The target was a DNA-binding XRE family transcriptional regulator from Bacteroidota.

Target sequence: MTKEELKNKIGKRIVELRTQKGWNQSDLARACGKDRQAMEKLENGKVNPTLYTLQEVASALEISLSELINF

Starting minibinder: SNAASRNIPPKALRNFLAFPKDELENLQEAGKDPGKRAIVIAEARTLIRILQEVAGDAPDVQALIERTRALIRELQ

Predicted starting complex, target first:
Amino acid sequence: MTKEELKNKIGKRIVELRTQKGWNQSDLARACGKDRQAMEKLENGKVNPTLYTLQEVASALEISLSELINF
Amino acid sequence: SNAASRNIPPKALRNFLAFPKDELENLQEAGKDPGKRAIVIAEARTLIRILQEVAGDAPDVQALIERTRALIRELQ
Repeated sequence: MTKEELKNKIGKRIVELRTQKGWNQSDLARACGKDRQAMEKLENGKVNPTLYTLQEVASALEISLSELINF
Repeated sequence: SNAASRNIPPKALRNFLAFPKDELENLQEAGKDPGKRAIVIAEARTLIRILQEVAGDAPDVQALIERTRALIRELQ
């Protein structure tokens, strides 16, 4: 799997999980303490996230980091 | 709490490790600047802590943790 493919897959995974909670992008950004533009970049595979960022997203979605990356 | 800790499938873990591997490479490059030494050490420690929490027993994760510890030792 290329880095570009991985960035896209994690972004799609995040969208899937927040949608299951009935959240839009702004709801997740607020829950993470990030502005919506930063969340948009993450969700659209435009950034290579740190593990800390992924952990913050997982915590906001009320799942483990392991569950977030299980794709 | 520890409620979120679970083993992940080996294939999913292997794909995921591209992120912390890239993060470590960036830390290694940043660590060449003496002025960034302290922040690189702090970020490397955070990376190790999260790797331990997500799958500390997996051999590929242990190898990455050891590489990250080696960076810290080099900078101290």

Every structure and verdict here came from computed predictions of the interface, not from measurements of binding.

## Design 1: Ile50→Thr

Ile50, in the binder's second helix, lay against the target's Leu51, Tyr52 and Gln55. With threonine in its place, the design was expected to be a weaker binder, so the starting sequence remained the current lead. Thr50 reached only the target's Leu51, and several contacts along the binder's first helix rearranged. A hydroxyl group probably suited this largely nonpolar patch poorly.

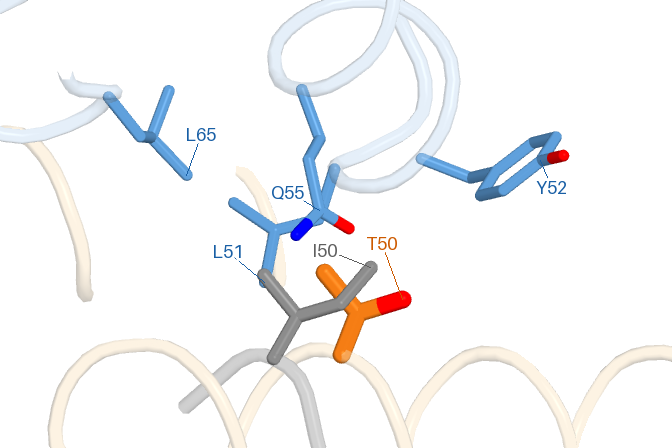
Ile50→Thr beside the target's Leu51, Tyr52, Gln55 and Leu65, with the old side chain in gray, the new one in orange and target residues in blue. In every panel, a dashed line is a polar contact in that particular model; the description keeps to bonds found in a majority of the models.

## Design 2: Asn15→Ile

In the first helix, Asn15→Ile replaced a polar residue that touched the target's Met1. The result was expected to be a far weaker binder and was dropped. It could not be placed reliably on the target, leaving no new contacts to inspect. One possibility is that the position needed an amide's ability to form hydrogen bonds.

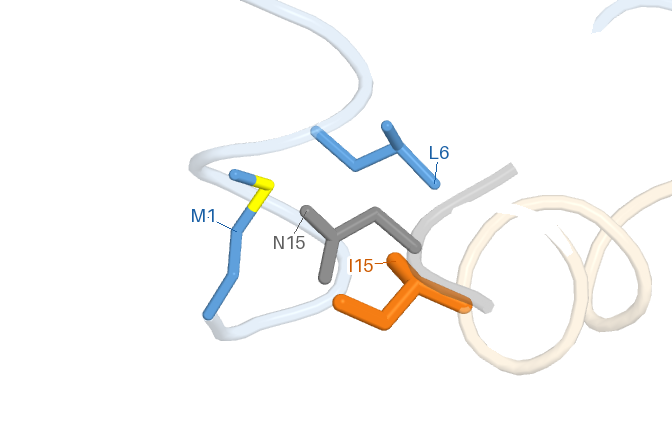
Asn15→Ile near the target's Met1 and Leu6.

## Design 3: Asp22→Val

Asp22, also in the first helix, formed a salt bridge with the target's Lys3 and a hydrogen bond with its Asn48. Changing it to valine gave what was expected to be a stronger binder, which became the current lead.

Val22 rested against the same two residues without either polar bond. Elsewhere, the binder's Asn15 picked up target Leu6, while its Phe19 stopped packing against target Asn48. Aspartate's bonds may not have repaid the cost of pulling water away from its charge.

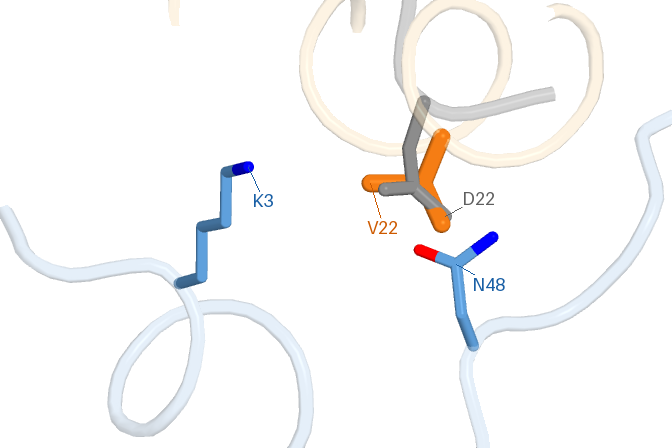
Asp22→Val with the target's Lys3 and Asn48.

## Design 4: Glu23→Phe

Next along the helix, Glu23 leaned on the target's Thr50 and hydrogen-bonded to the backbone of its Leu51. Phenylalanine here was expected to make a much weaker binder than the current lead, and was not kept.

The ring touched both target residues but could not form the hydrogen bond. The whole binder shifted, and its Phe16 lost contact with target Leu51. The edit had probably removed a polar anchor while adding bulk that was hard to accommodate.

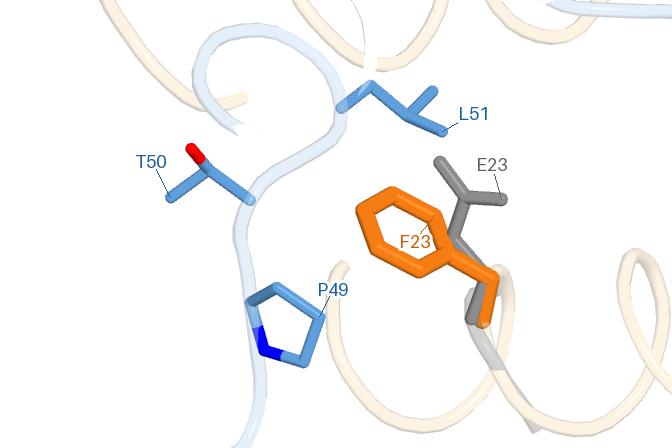
Glu23→Phe near the target's Pro49, Thr50 and Leu51, with the old binder laid onto the new pose.

## Design 5: Arg49→His

Arg49→His changed a second-helix residue that only grazed the target's Gln55. Predicted binding stayed about the same, and the current lead stood. His49 made no lasting contact, and the hydrogen bond from binder Glu53 to target Gln55 disappeared, suggesting that neither interaction contributed much.

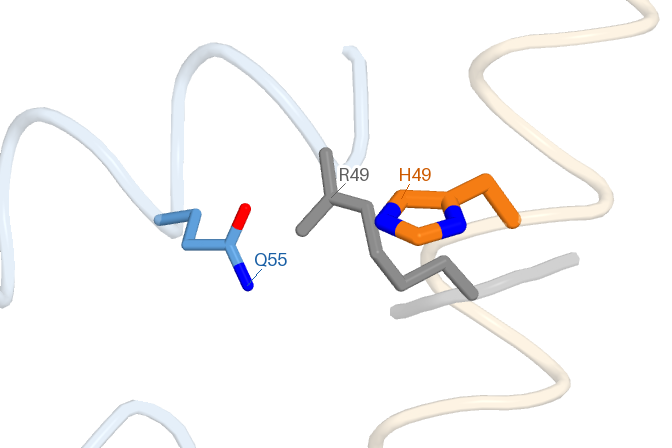
Arg49→His beside the target's Gln55.

## Design 6: Phe19→Ser

From the first helix, Phe19 nestled among the target's Leu6, Lys7, Ile10 and Pro49, with a backbone hydrogen bond to target Asn48. The serine version was expected to be a far weaker binder and was set aside. No dependable bound arrangement emerged. Most likely, a small polar side chain could not fill the hydrophobic pocket that had held the ring.

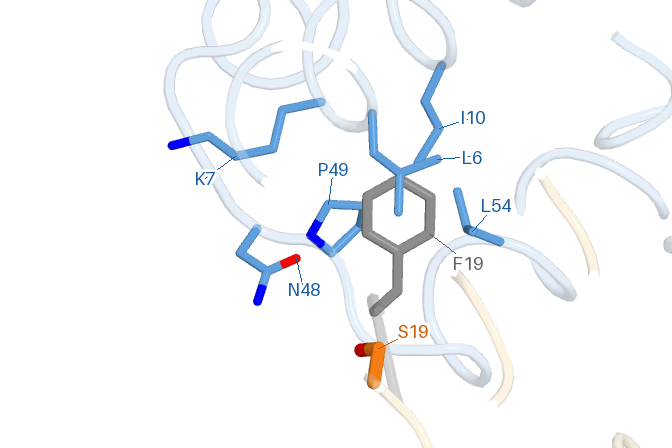
Phe19→Ser among the target's Leu6, Lys7, Ile10, Asn48, Pro49 and Leu54.

## Design 7: Phe16→Leu

One helical turn earlier, the binder's Phe16 pressed against the target's Leu51 and Ile69. With leucine there, the design was expected to be a stronger binder. It became the current lead, carrying both Val22 and Leu16.

Leu16 kept both partners, while binder Lys11 gained target Phe71 and binder Ala12 gained target Ser66 and Ile69. Some contacts made by the binder's Ile8, Asn15 and Val54 were lost. The smaller side chain plausibly let the start of the first helix settle closer to the target.

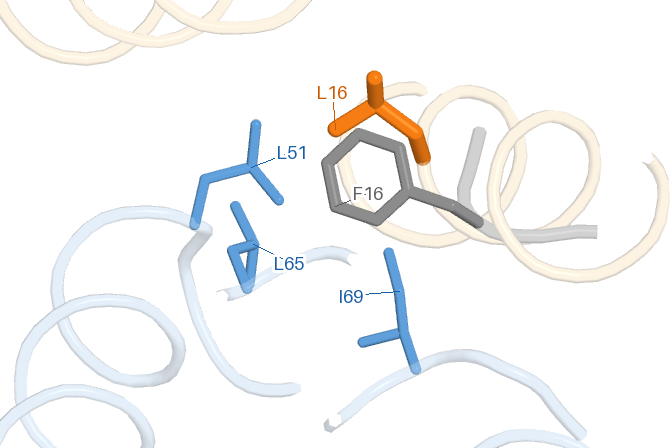
Phe16→Leu near the target's Leu51, Leu65 and Ile69, with the old binder laid onto the new pose.

## Design 8: Glu23→Phe with Leu16

Glu23→Phe came up again, now alongside Leu16. In the current lead, Glu23 still touched the target's Thr50 and bonded to the backbone of its Leu51. Once more, a far weaker binder was expected, and glutamate stayed. This time the design found no convincing position on the target, which supported the idea that a bulky ring could not stand in for the hydrogen bond acceptor.

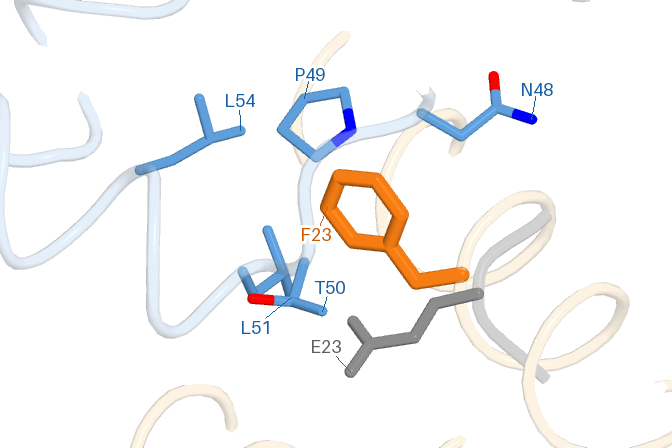
Glu23→Phe with the target's Asn48, Pro49, Thr50, Leu51 and Leu54.

## Design 9: Glu53→Asn

Glu53, in the second helix, only brushed the target's Gln55 in the current lead. Shortening it to a neutral asparagine was expected to give neither a stronger nor a weaker binder, and the edit was not carried forward. Asn53 had no stable partner on the target, but there had apparently been little to lose.

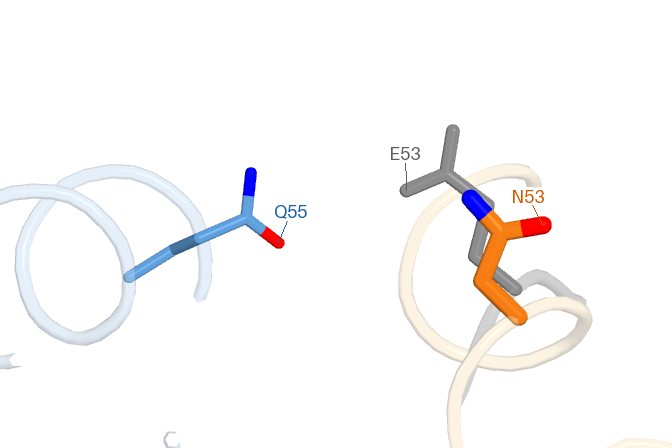
Glu53→Asn next to the target's Gln55.

## Design 10: Pro20→Gly

Pro20 sat within the binder's first helix, against the target's Leu51. Swapping it for glycine produced a design expected to be a stronger binder, and Gly20 joined Leu16 and Val22 in the current lead.

Glycine itself hardly reached target Leu51, but the neighbouring binder residue, Phe19, now packed against it. Removing proline's rigid ring may have relaxed the helix or made room for Phe19 to seat more fully.

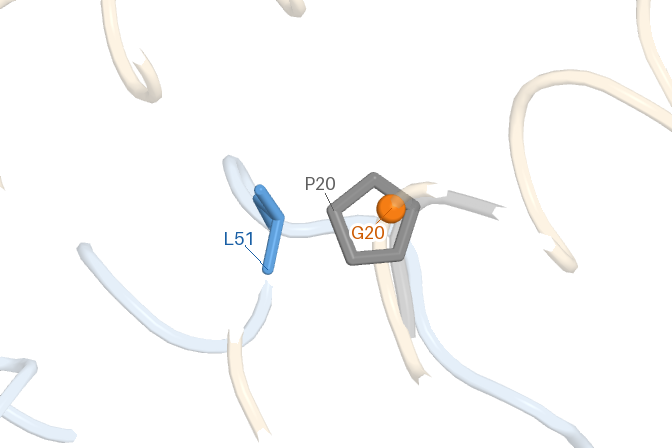
Pro20→Gly beside the target's Leu51.

## Design 11: Arg14→Lys

The first helix's Arg14 donated a hydrogen bond to the backbone of the target's last residue, Phe71. Lysine, which kept the positive charge, was expected to make a comparable binder, so the current lead was unchanged. Lys14 made no persistent contact, and binder Glu53 lost its bond to target Gln55. Water could probably satisfy these polar groups about as well.

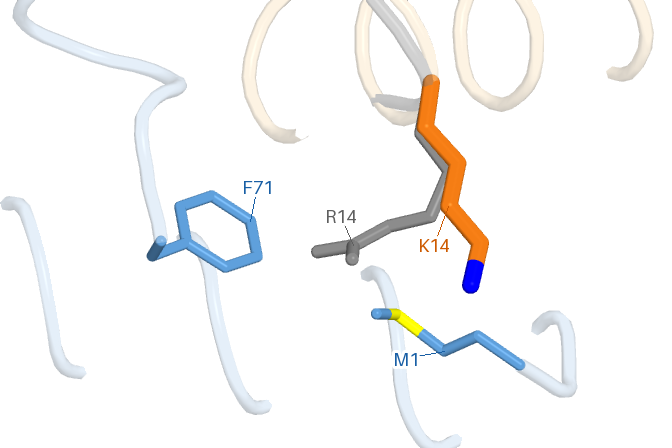
Arg14→Lys near the target's Met1 and Phe71.

## Design 12: Gly35→Glu

Gly35→Glu added a charged side chain early in the second helix, where glycine had no regular contact with the target. Expected binding hardly moved, and the edit was left behind. Glu35 did not engage the target either, presumably because it lay too far away.

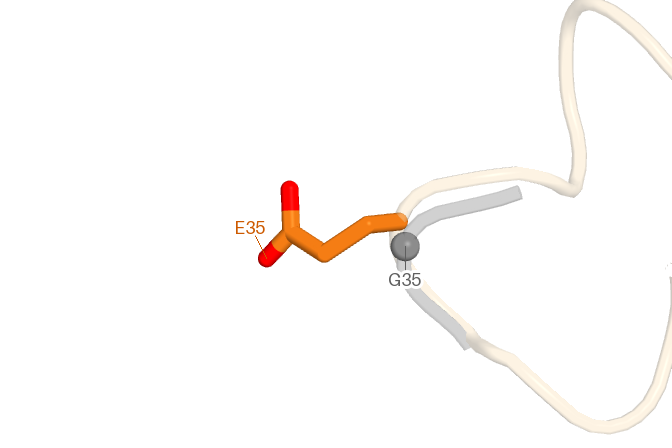
Gly35→Glu, with no target residue close enough to be drawn.

## Design 13: Arg14→Ile

Arg14→Ile removed both the charge and the group that bonded to the backbone of target Phe71. The design was expected to bind about as well as the current lead, which stayed in place. Ile14 found no steady partner, binder Asn15 stopped packing against target Ile69, and binder Glu53 again let go of target Gln55. With lysine and isoleucine both tolerated, arginine's hydrogen bond looked dispensable.

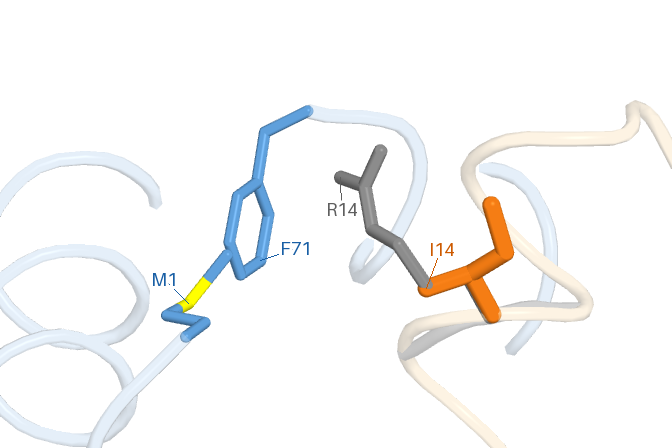
Arg14→Ile near the target's Met1 and Phe71.

## Design 14: Val22→Gln

The binder's Val22, resting on the target's Lys3 and Asn48, was exchanged for glutamine. A binder of similar strength was predicted, and valine was retained. Gln22 kept both contacts and added a hydrogen bond to Lys3, while binder Ala18 lost touch with target Leu6. Since a neutral polar residue did as well as valine, the earlier gain here probably owed more to removing aspartate's charge than to adding hydrophobic surface.

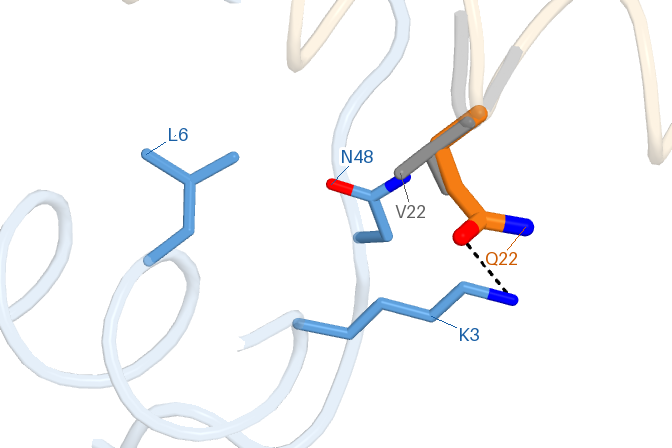
Val22→Gln with the target's Lys3, Leu6 and Asn48.

## Design 15: Glu23→Asp

Glu23→Asp shortened the binder side chain that met the target's Thr50 and the backbone of its Leu51. The result was expected to be roughly as strong a binder and did not replace the current lead.

Asp23 preserved both the packing and the hydrogen bond. The binder's Leu47 and Leu51 came away from target Leu51, and its Ala18 from target Leu6, while its Val54 gained target Leu65. Set beside the phenylalanine results, this suggested that the carboxylate mattered more than its exact reach.

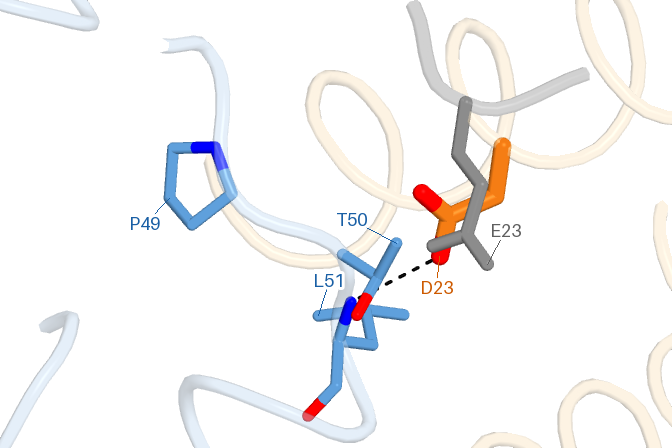
Glu23→Asp beside the target's Pro49, Thr50 and Leu51.

## Design 16: Val40→Ala

Val40 lay in the second helix without any consistent target contact. Trimming it to alanine left predicted binding essentially level, and the current lead held. Ala40 was also clear of the target, which likely explained the indifference.

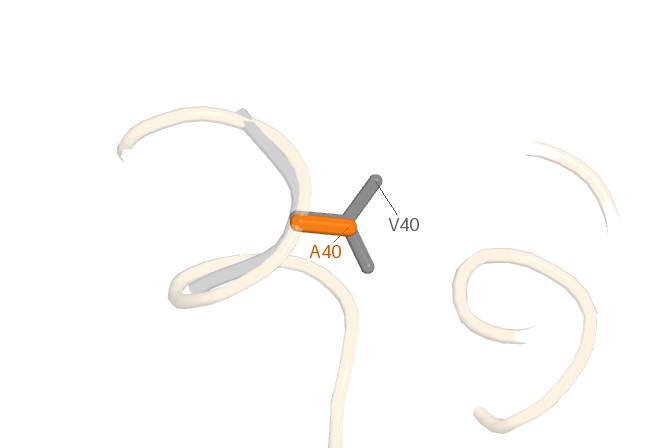
Val40→Ala, with no target residue near enough to show.

## Design 17: Ile50→Val

Ile50→Val took one carbon from the binder side chain lying across the target's Leu51, Tyr52 and Gln55. This design was expected to be about as strong a binder as the current lead, so isoleucine stayed.

Val50 held on to the same partners, and binder Val54 gained target Leu65. Valine and threonine are close in size and shape, so threonine's earlier setback probably came from its polarity.

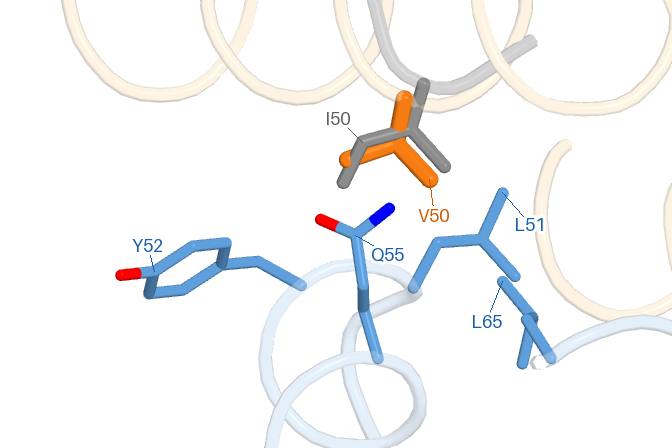
Ile50→Val with the target's Leu51, Tyr52, Gln55 and Leu65.

## Design 18: Ala3→Glu

Ala3, in the binder's opening loop, had no settled contact with the target. Glutamate there made no appreciable difference to expected binding and was not adopted. Glu3 likewise found no partner, its charge apparently too remote to matter.

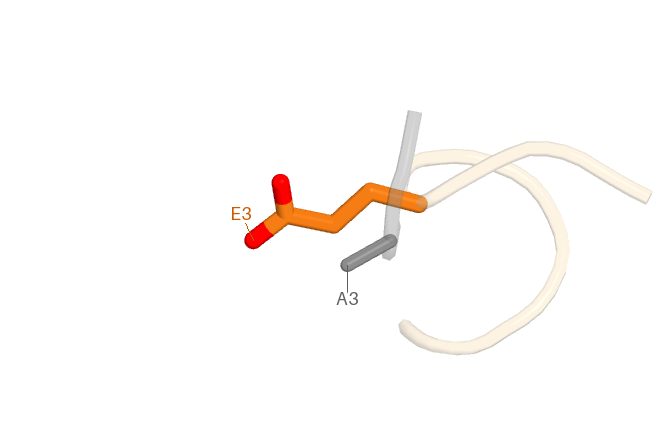
Ala3→Glu, with no target residue within drawing range.

## What the target favored

The best design overall was design 10, which combined Phe16→Leu, Pro20→Gly and Asp22→Val. It was expected to be a far stronger binder than the start, with a confidently predicted interface.

Final sequence: SNAASRNIPPKALRNLLAFGKVELENLQEAGKDPGKRAIVIAEARTLIRILQEVAGDAPDVQALIERTRALIRELQ

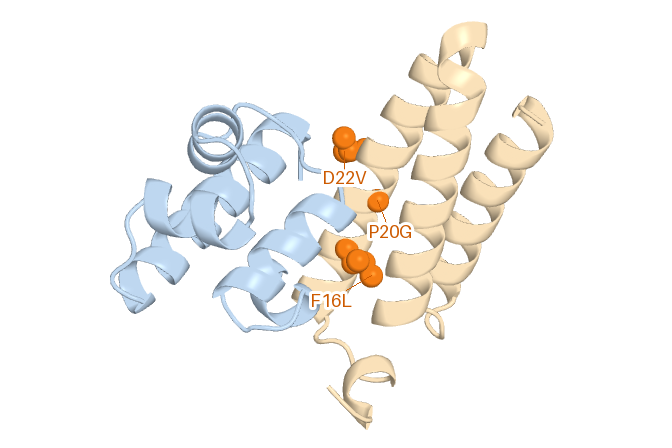
The final complex, with the target in pale blue, the binder in pale orange and the side chains that differ from the start as orange spheres.

The predictions favored a hydrophobic center on the binder's first helix. Phe19 supplied a large ring that ended up among the target's Leu6, Ile10, Pro49, Leu51, Leu54, Ile69 and Phe71. Beside it, leucine did better than phenylalanine at position 16, and glycine better than proline at 20. On the second helix, position 50 called for a nonpolar residue, isoleucine or valine, against the target's Leu51, Tyr52 and Gln55.

Among the binder's polar residues, the predictions favored keeping Asn15, which in the final design bonded to the backbone of target Ile69 and Phe71, and glutamate or aspartate at 23, facing the backbone of target Leu51. Position 22 did best uncharged, as valine or glutamine. Binder positions 3, 14, 35, 40, 49 and 53 tolerated the edits tried.

The choices to avoid, by these predictions, were a small polar residue at 19, isoleucine at 15, an aromatic ring at 23 and, less severely, threonine at 50.